Substitutions in a minibinder against a Bacteroidota protein

The target is the Type I restriction enzyme R protein N-terminal domain-containing protein from Bacteroidota.

Target sequence: MLALNLPPYPFKISNREGKKFIFDMLRKKYVALTPEEWVRQHFTHLLVEHKGYPQGLLANEVQLNLNGTKKRCDTVLYNRDLSAKMIVEYKAPNVEITQAVFDQITRYNMVLKVDYLIVTNGINHYCCHIDYITHSYRFLPGIPDYVEL

Starting binder sequence: GLSEKEKEEIKKILLEEVGLTESEADKVVERFDEAVSNKDAAEDLVQPAYTVFPKEPVEKIVEILKRN

Modelled complex:
């Protein structure tokens, strides 16, 4: 298993009938521990504990309604007016995030009207700000602190 | 959509019980007003509200929405 490029955290992990489960602080329950879930849990703790993101504005595995179309999102950061400000999409650590994959995910998420998009496999983190006037995006130098948003 | 009375009721809850700014509250009211004619859209806004706002104010808003 590849080591993640994310800070370690002492996660709550349990075994049930030979399967591992990890506690999700946002969903407030144990969920099945998969390689992608491992990335999601590390990344959400990075956002809250290292980048200053308010836990109460974050949600994992939520459905957004976008002009009559429902879309499932991996992690959403909300504004206090209930609009979506940022979406984070996760891949398992062994999945390469190519430029073509990133472009596809970005174009798909432009219809969501979020200001920020992050795509990460836990090794590489691609963060962008979306400009809806030009229908383009700009890479950020890294994972932004909440106060920079 | 919501009646003017219902908009005022929801906005008061958002300002006084949730603690939103005037601008934030206006945007939330507008979103619910636009969604009321589409039940699925209104329910989809309730999920973010339960994430972001305290439970009791959200329950009050949900009761107002049910009048439609």
């Amino acid at each position: 298993m590849l080591a993640l490029n994310l800070p370690p955290y002492p996660f709550k992990i349990s075994n049930r009938e030979g399967k591992k489960f990890i506690f999700d602080m946002l969903r407030k329950k144990y969920v099945a521990l998969t390689p992608e879930e491992w990335v999601r849990q590390h990344f959400t703790h990075l956002l809250v504990e290292h980048k200053g993101y308010p836990q109460g504005l974050l949600a994992n595995e939520v459905q957004l309604n976008l002009n009559g179309t429902k879309k499932r999102c991996d992690t959403v950061l909300y504004n206090r007016d209930l609009s979506a400000k940022m979406i984070v999409e996760y891949k398992a650590p062994n999945v390469e995030i190519t430029q073509a994959v990133f472009d596809q995910i970005t174009r798909y998420n432009m219809v969501l009207k979020v200001d920020y998009l992050i795509v990460t496999n836990g090794i590489n983190h691609y963060c962008c700000h979306i400009d809806y006037i030009t229908h383009s995006y700009r890479f950020l130098p890294g994972i932004p602190d909440y106060v920079e948003l | 959509g919501l009646s003017e009375k219902e908009k005022e009721e929801i906005k008061k809850i958002l300002l006084e019980e949730v603690g939103l700014t005037e601008s934030e509250a206006d945007k939330v009211v507008e979103r619910f007003d636009e969604a009321v004619s589409n039940k699925d859209a209104a329910e989809d806004l309730v999920q973010p509200a339960y994430t972001v706002f305290p439970k009791e104010p959200v329950e009050k808003i949900v009761e107002i929405l049910k009048r439609n």

Every structure and binding outcome here is predicted by computation rather than measured.

Variant 1 makes Q47R + V52D in the starting binder, the initial template. Both sit in helix 3, where Q47 touches target V62 and hydrogen-bonds to target Y78, and V52 rests against target L57, Y78 and L82. Does binding go up, go down or stay flat?

Prediction: Sharply down. No reliable bound arrangement emerges. A charge facing that hydrophobic patch is probably costly, though Q47R may share the blame.

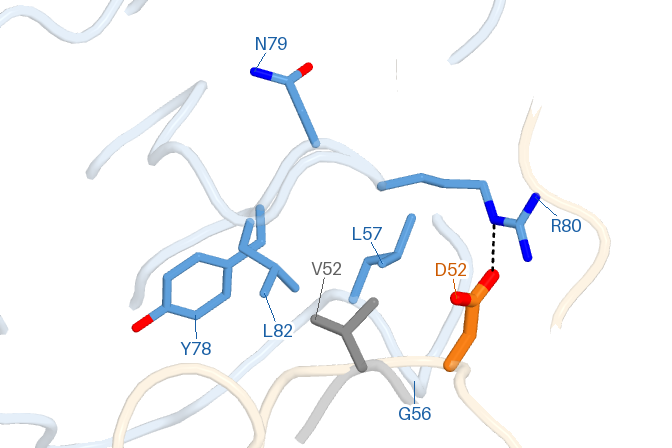
V52D, with the old side chain gray, the new one orange, and target residues including L57, Y78 and L82 blue. In every panel, a dashed line is a polar contact in that particular model; the description keeps to bonds found in a majority of the models.

Variant 2 is L20F + D44L. Binder L20, in a loop, lies against target R80, and D44 in helix 3 hydrogen-bonds to target N65. How would this pair change engagement with the target?

Prediction: It greatly weakens engagement. The binder's placement becomes uncertain. Leucine's side chain cannot hydrogen-bond, and phenylalanine may fit poorly beside target R80.

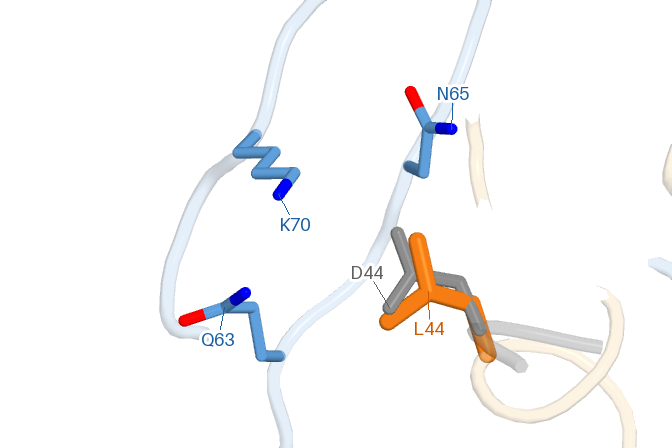
D44L beside target Q63, N65 and K70.

Variant 3 alters binder V18 in helix 1, which grazes target R80, and V28 in helix 2, which sits against target D81 and L82. Is V18Q + V28M good or bad for binding?

Prediction: Very bad. There is no dependable complex to inspect, but methionine may be too long for the space that valine fills.

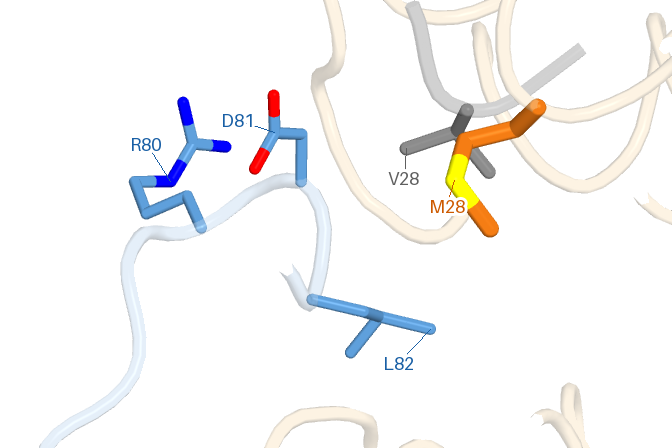
V28M beside target R80, D81 and L82.

Variant 4 is A42I + D44N, both in helix 3. Binder A42 has no lasting target contact, while D44 hydrogen-bonds to target N65. Would one expect weaker binding than the template's?

Prediction: No, better binding is expected, and this becomes the template. N44 meets target L64 and hydrogen-bonds to the backbone of target N65. Binder Q47 trades target V62 and Y78 for a bond to the Q63 backbone, while binder D40 and A49 reach target N65 and L82, respectively. Asparagine can donate as well as accept hydrogen bonds, which may suit this stretch of backbone. I42 stays off the target but could help internally, so the credit cannot be assigned.

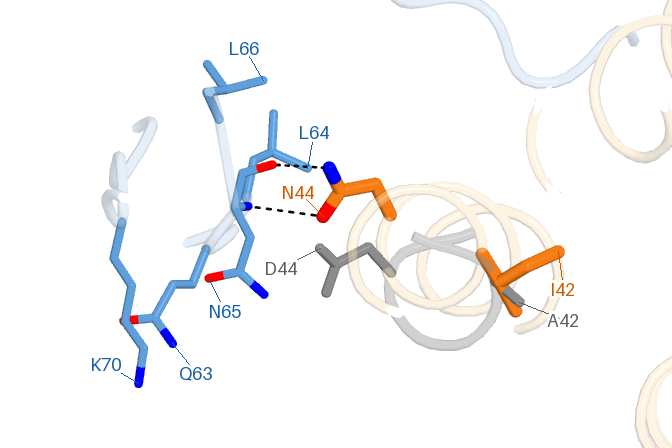
A42I + D44N with target Q63, L64, N65 and L66.

Variant 5 changes binder F32 in helix 2, which touches target L82, and V52, now against target L57, Y78, R80 and L82. What is the binding outcome of F32I + V52A?

Prediction: A large reduction. I32 loses steady contact, A52 only brushes target G56, L57 and L82, and binder N44 and Q47 lose their bonds to the target backbone. The smaller side chains probably leave the hydrophobic patch poorly covered.

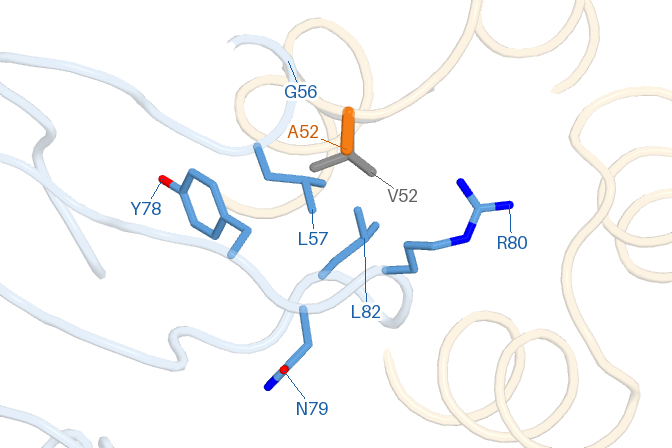
V52A with target G56, L57, Y78 and L82.

Variant 6 is E24Q + V52L. Binder E24 in helix 2 forms a salt bridge with target R80, and V52 covers the hydrophobic patch. Is binding up, down or flat?

Prediction: Down. Q24 merely skims target R80 and D81, and L52 keeps only target L57 and Y78. Binder G19 loses its backbone bond to target R80, and binder T51 leaves target Y78. Both the missing charge and leucine's different shape may contribute.

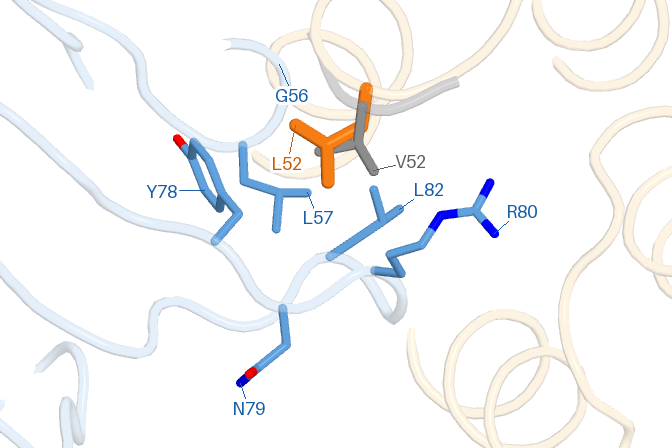
V52L with target L57, Y78, R80 and L82.

Variant 7 replaces binder V28, which lies on target D81 and L82, and Q47, which bonds to the backbone of target Q63. Good or bad for binding: V28E + Q47F?

Prediction: Very bad. The binder finds no convincing position. Glutamate may be repelled by target D81, and phenylalanine cannot supply glutamine's hydrogen bond.

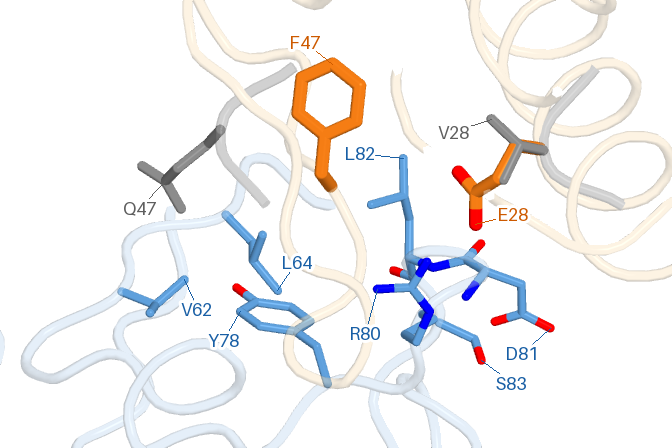
V28E + Q47F laid onto the template's pose, with target V62, L64, Y78, D81 and L82.

Variant 8 is N44S + Q47L. These binder amides bond to the backbone of target N65 and Q63, respectively, and N44 also touches target L64. Should it bind less well than the template?

Prediction: Yes, weaker binding is expected. S44 touches target N65 without the backbone bond, L47 hardly reaches target Q63, and binder D40 leaves target N65. Serine is probably too short here, and leucine lacks a polar tip.

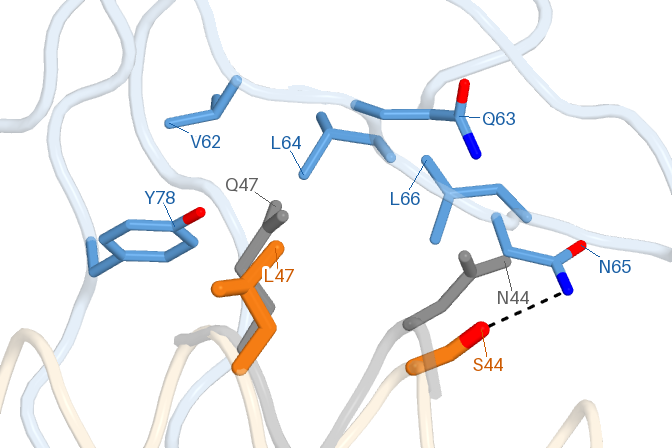
N44S + Q47L with target Q63, L64 and N65.

Variant 9 changes binder K27 in helix 2, which touches target D81, and P48 in helix 3, which rests on target Y78. What is the outcome of K27R + P48A?

Prediction: An improvement, and this becomes the template. R27 adds a salt bridge to target D81, which binder R31 now also touches, and A48 contacts both target Y78 and L82. Arginine may pair better with the carboxylate, and alanine may let the helix settle, but the effects are not separated.

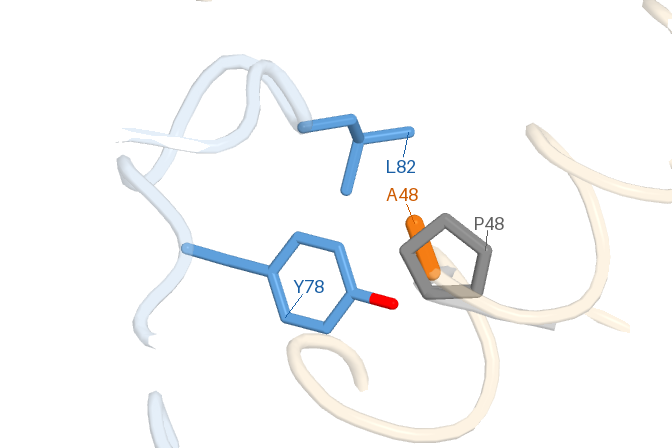
P48A beside target Y78 and L82.

Variant 10 is L20K + N44R. Binder L20 leans on target R80, while N44 touches target L64 and N65 and bonds to the latter's backbone. Does binding move up, move down or stay flat?

Prediction: Far down. The binder shifts, with R44 bonding to the backbone of target L26 and L58 and touching target A59. K20 has no stable partner, and binder G19 and E24 release target R80. Arginine seems too long for asparagine's place, and lysine may be repelled by target R80.

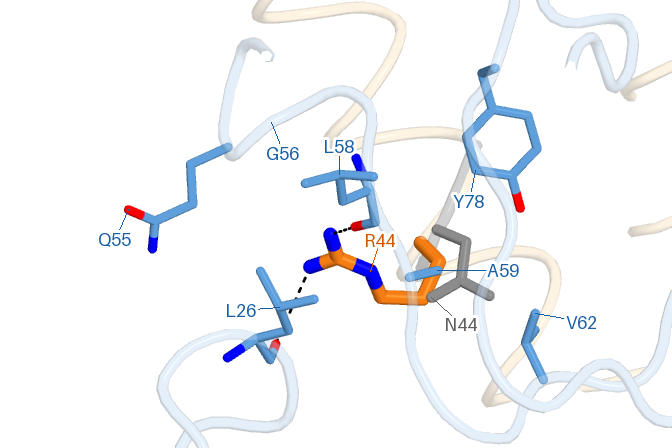
N44R with the old binder laid onto the new pose, near target L26, L58 and A59.

Variant 11 is A48P + F53Y. Binder A48 contacts target Y78 and L82, and F53, in the loop after helix 3, also meets target L82. How would engagement change?

Prediction: It weakens. Both positions keep their partners, and Y53 adds a hydrogen bond to the backbone of target R80. That arginine gains a bond to the backbone of binder V18 but loses those to binder G19 and E24, while binder R27 loses packing against target D81. The new bonds apparently do not repay these losses.

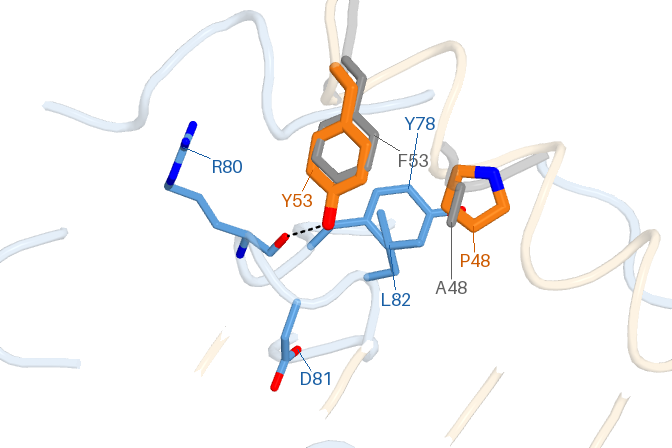
A48P + F53Y with target Y78, R80, D81 and L82.

Variant 12 replaces binder V28, against target D81 and L82, and V52, against target L57, Y78 and L82. Is V28Y + V52S good or bad for binding?

Prediction: Very bad. No trustworthy complex is obtained. Tyrosine plausibly crowds its site, while serine offers the hydrophobic patch too little nonpolar surface.

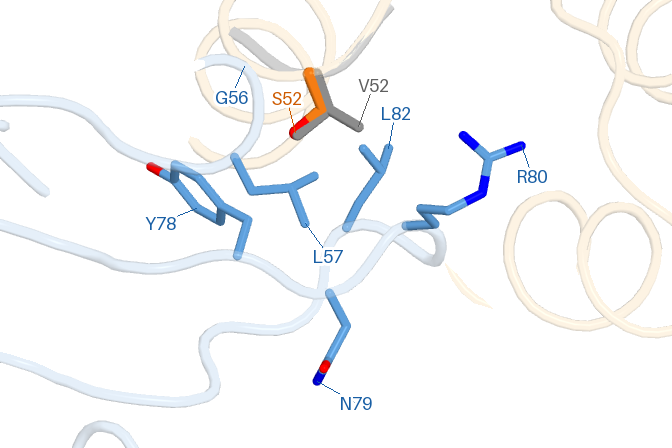
V52S laid onto the template's pose, with target L57, Y78 and L82.

Variant 13 is V28A + A48P. Binder V28 and A48 both touch target L82, along with target D81 and Y78, respectively. Would one anticipate poorer binding than the template's?

Prediction: Yes, much poorer. A28 keeps only target D81 and P48 only target Y78. Binder D40 and E43 also lose hydrogen bonds to target G68 and N65, respectively. Looser packing around target L82 is a likely cause.

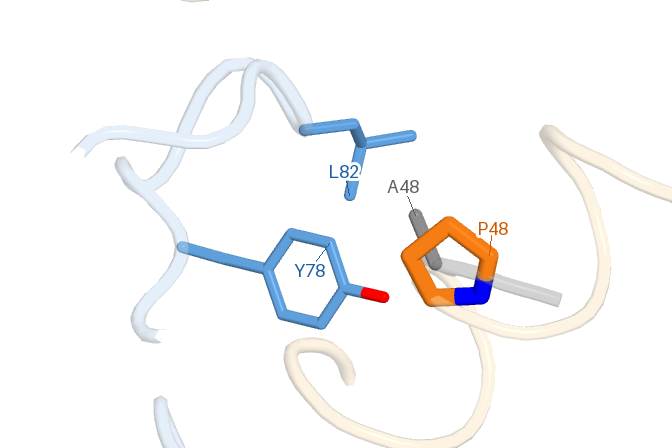
A48P beside target Y78 and L82.

Variant 14 alters binder V28, on target D81 and L82, and Q47, bonded to the backbone of target Q63. What does V28L + Q47L do to binding?

Prediction: A large reduction. L28 keeps valine's partners, but L47 only grazes target V62, Q63 and L64, and binder F32 and A49 come off target L82. Beyond the lost hydrogen bond, the longer L28 may hold its neighbours away from the target.

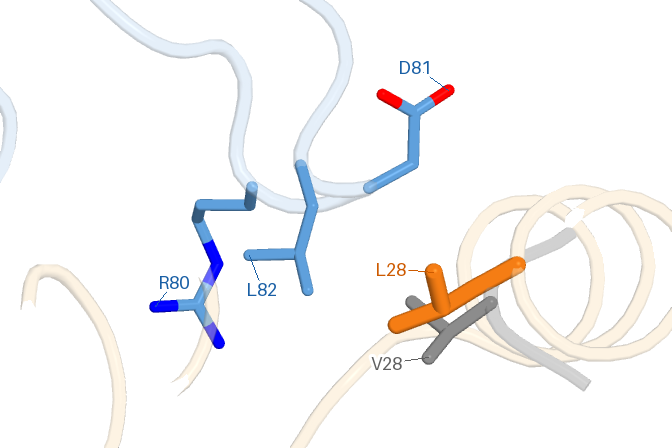
V28L beside target R80, D81 and L82.

Variant 15 is A48Y + T51I. Both binder positions face target Y78 from helix 3, and A48 also touches target L82. Up, down or flat for binding?

Prediction: Down. Y48 adds target L64 and I51 adds target A59, while binder A49 loses target L82. The contacts do not readily explain the decline.

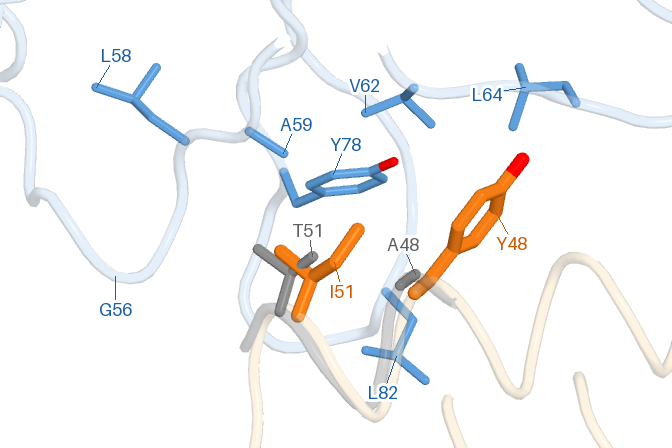
A48Y + T51I with target A59, L64, Y78 and L82.

Variant 16 is N44F + T51L. Binder N44 lies along target L64 and N65, bonding to the backbone, and T51 rests on target Y78. How would these substitutions affect engagement?

Prediction: They weaken it greatly. F44 spreads over target Q63, L64 and N65 without a hydrogen bond, and L51 touches target A59 and Y78. Binder G19 and D40 lose their bonds to target R80 and G68, respectively. Nonpolar bulk appears to be a poor replacement for these polar links.

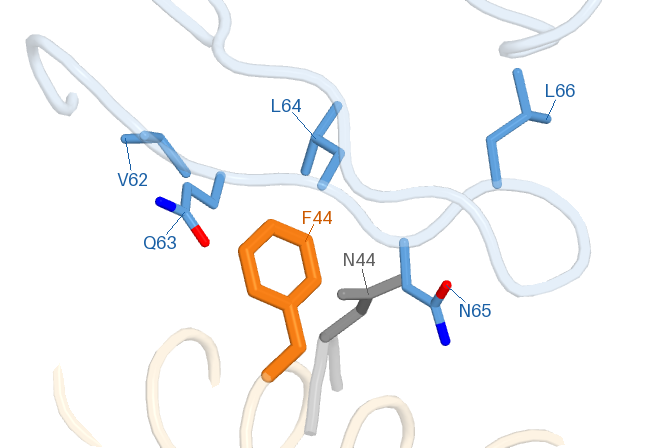
N44F with target Q63, L64 and N65.

Variant 17 changes binder L20, against target R80, and R31 in helix 2, which touches target S83 and holds target D81 through a salt bridge and a backbone bond. Good or bad for binding: L20G + R31T?

Prediction: Bad. G20 has no lasting contact, and T31 keeps only the backbone bond. Binder G19 releases target R80, and binder V28 leaves target L82. A floppier loop and the lost charge may both matter.

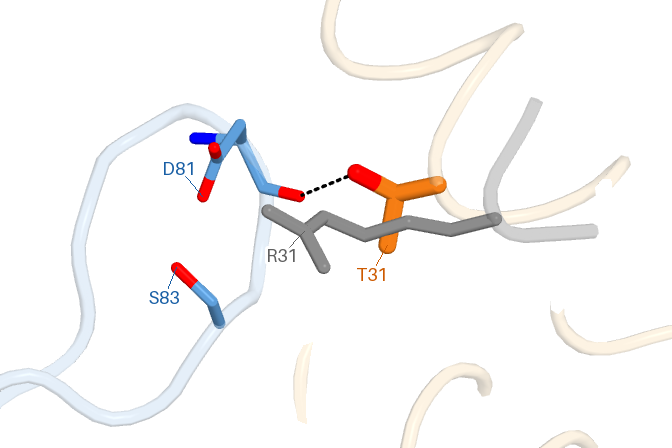
R31T beside target D81 and S83.

Variant 18 is A48L + T51Y. Binder A48 sits on target Y78 and L82, and T51 on target Y78. Is it expected to bind less well than the template?

Prediction: Yes, binding is expected to weaken. L48 keeps alanine's partners, while Y51 moves to target L58 and A59, bonding to the former's backbone. Binder E24 loses its salt bridge, and binder F32 leaves target L82. The larger side chains may disturb how helix 2 sits.

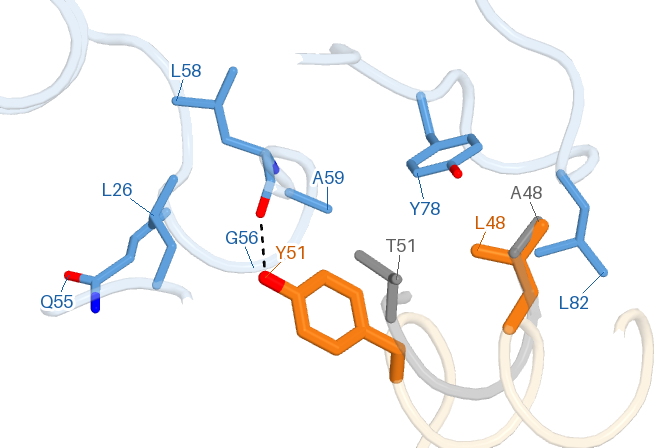
A48L + T51Y with target L58, A59, Y78 and L82.

The best design overall is variant 9, which carries K27R + A42I + D44N + P48A. It has a confidently modelled interface and is predicted to bind far better than the start.

Final binder sequence: GLSEKEKEEIKKILLEEVGLTESEADRVVERFDEAVSNKDAIENLVQAAYTVFPKEPVEKIVEILKRN

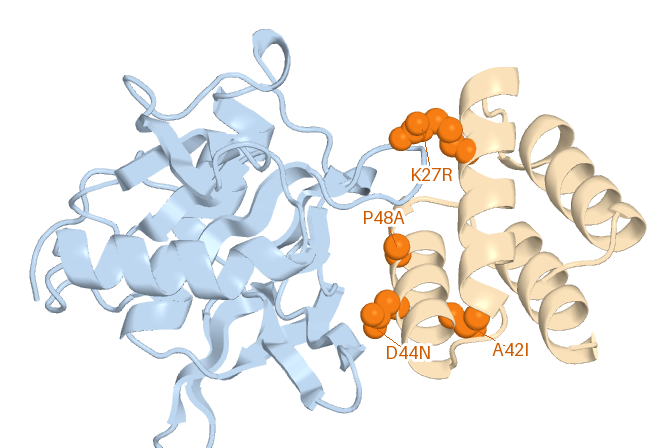
The final complex, with the target pale blue, the binder pale orange and the side chains that differ from the start as orange spheres.

The predictions favor a close hydrophobic fit around target L57, Y78 and L82, supplied by binder V28, F32, L45, A48, A49, T51, V52 and F53. Valine is preferred at binder positions 28 and 52, where larger, smaller and charged replacements all fare worse. The best design also has compact side chains at 48 and 51 and phenylalanine at 32 and 53.

Around that core, the predictions favor matched polar partners. The amides of binder N44 and Q47 bond to the target backbone at N65 and Q63, supported by binder D40 and E43. Target R80 is held by the backbone of binder G19, nonpolar L20 and acidic E24, while target D81 pairs with binder R27 and R31. Because the substitutions come in pairs, each single-position preference is an inference. Together they argue against removing these amides or charges, uncovering target L82, or adding bulk to the target-facing side of helix 3 merely to touch more surface.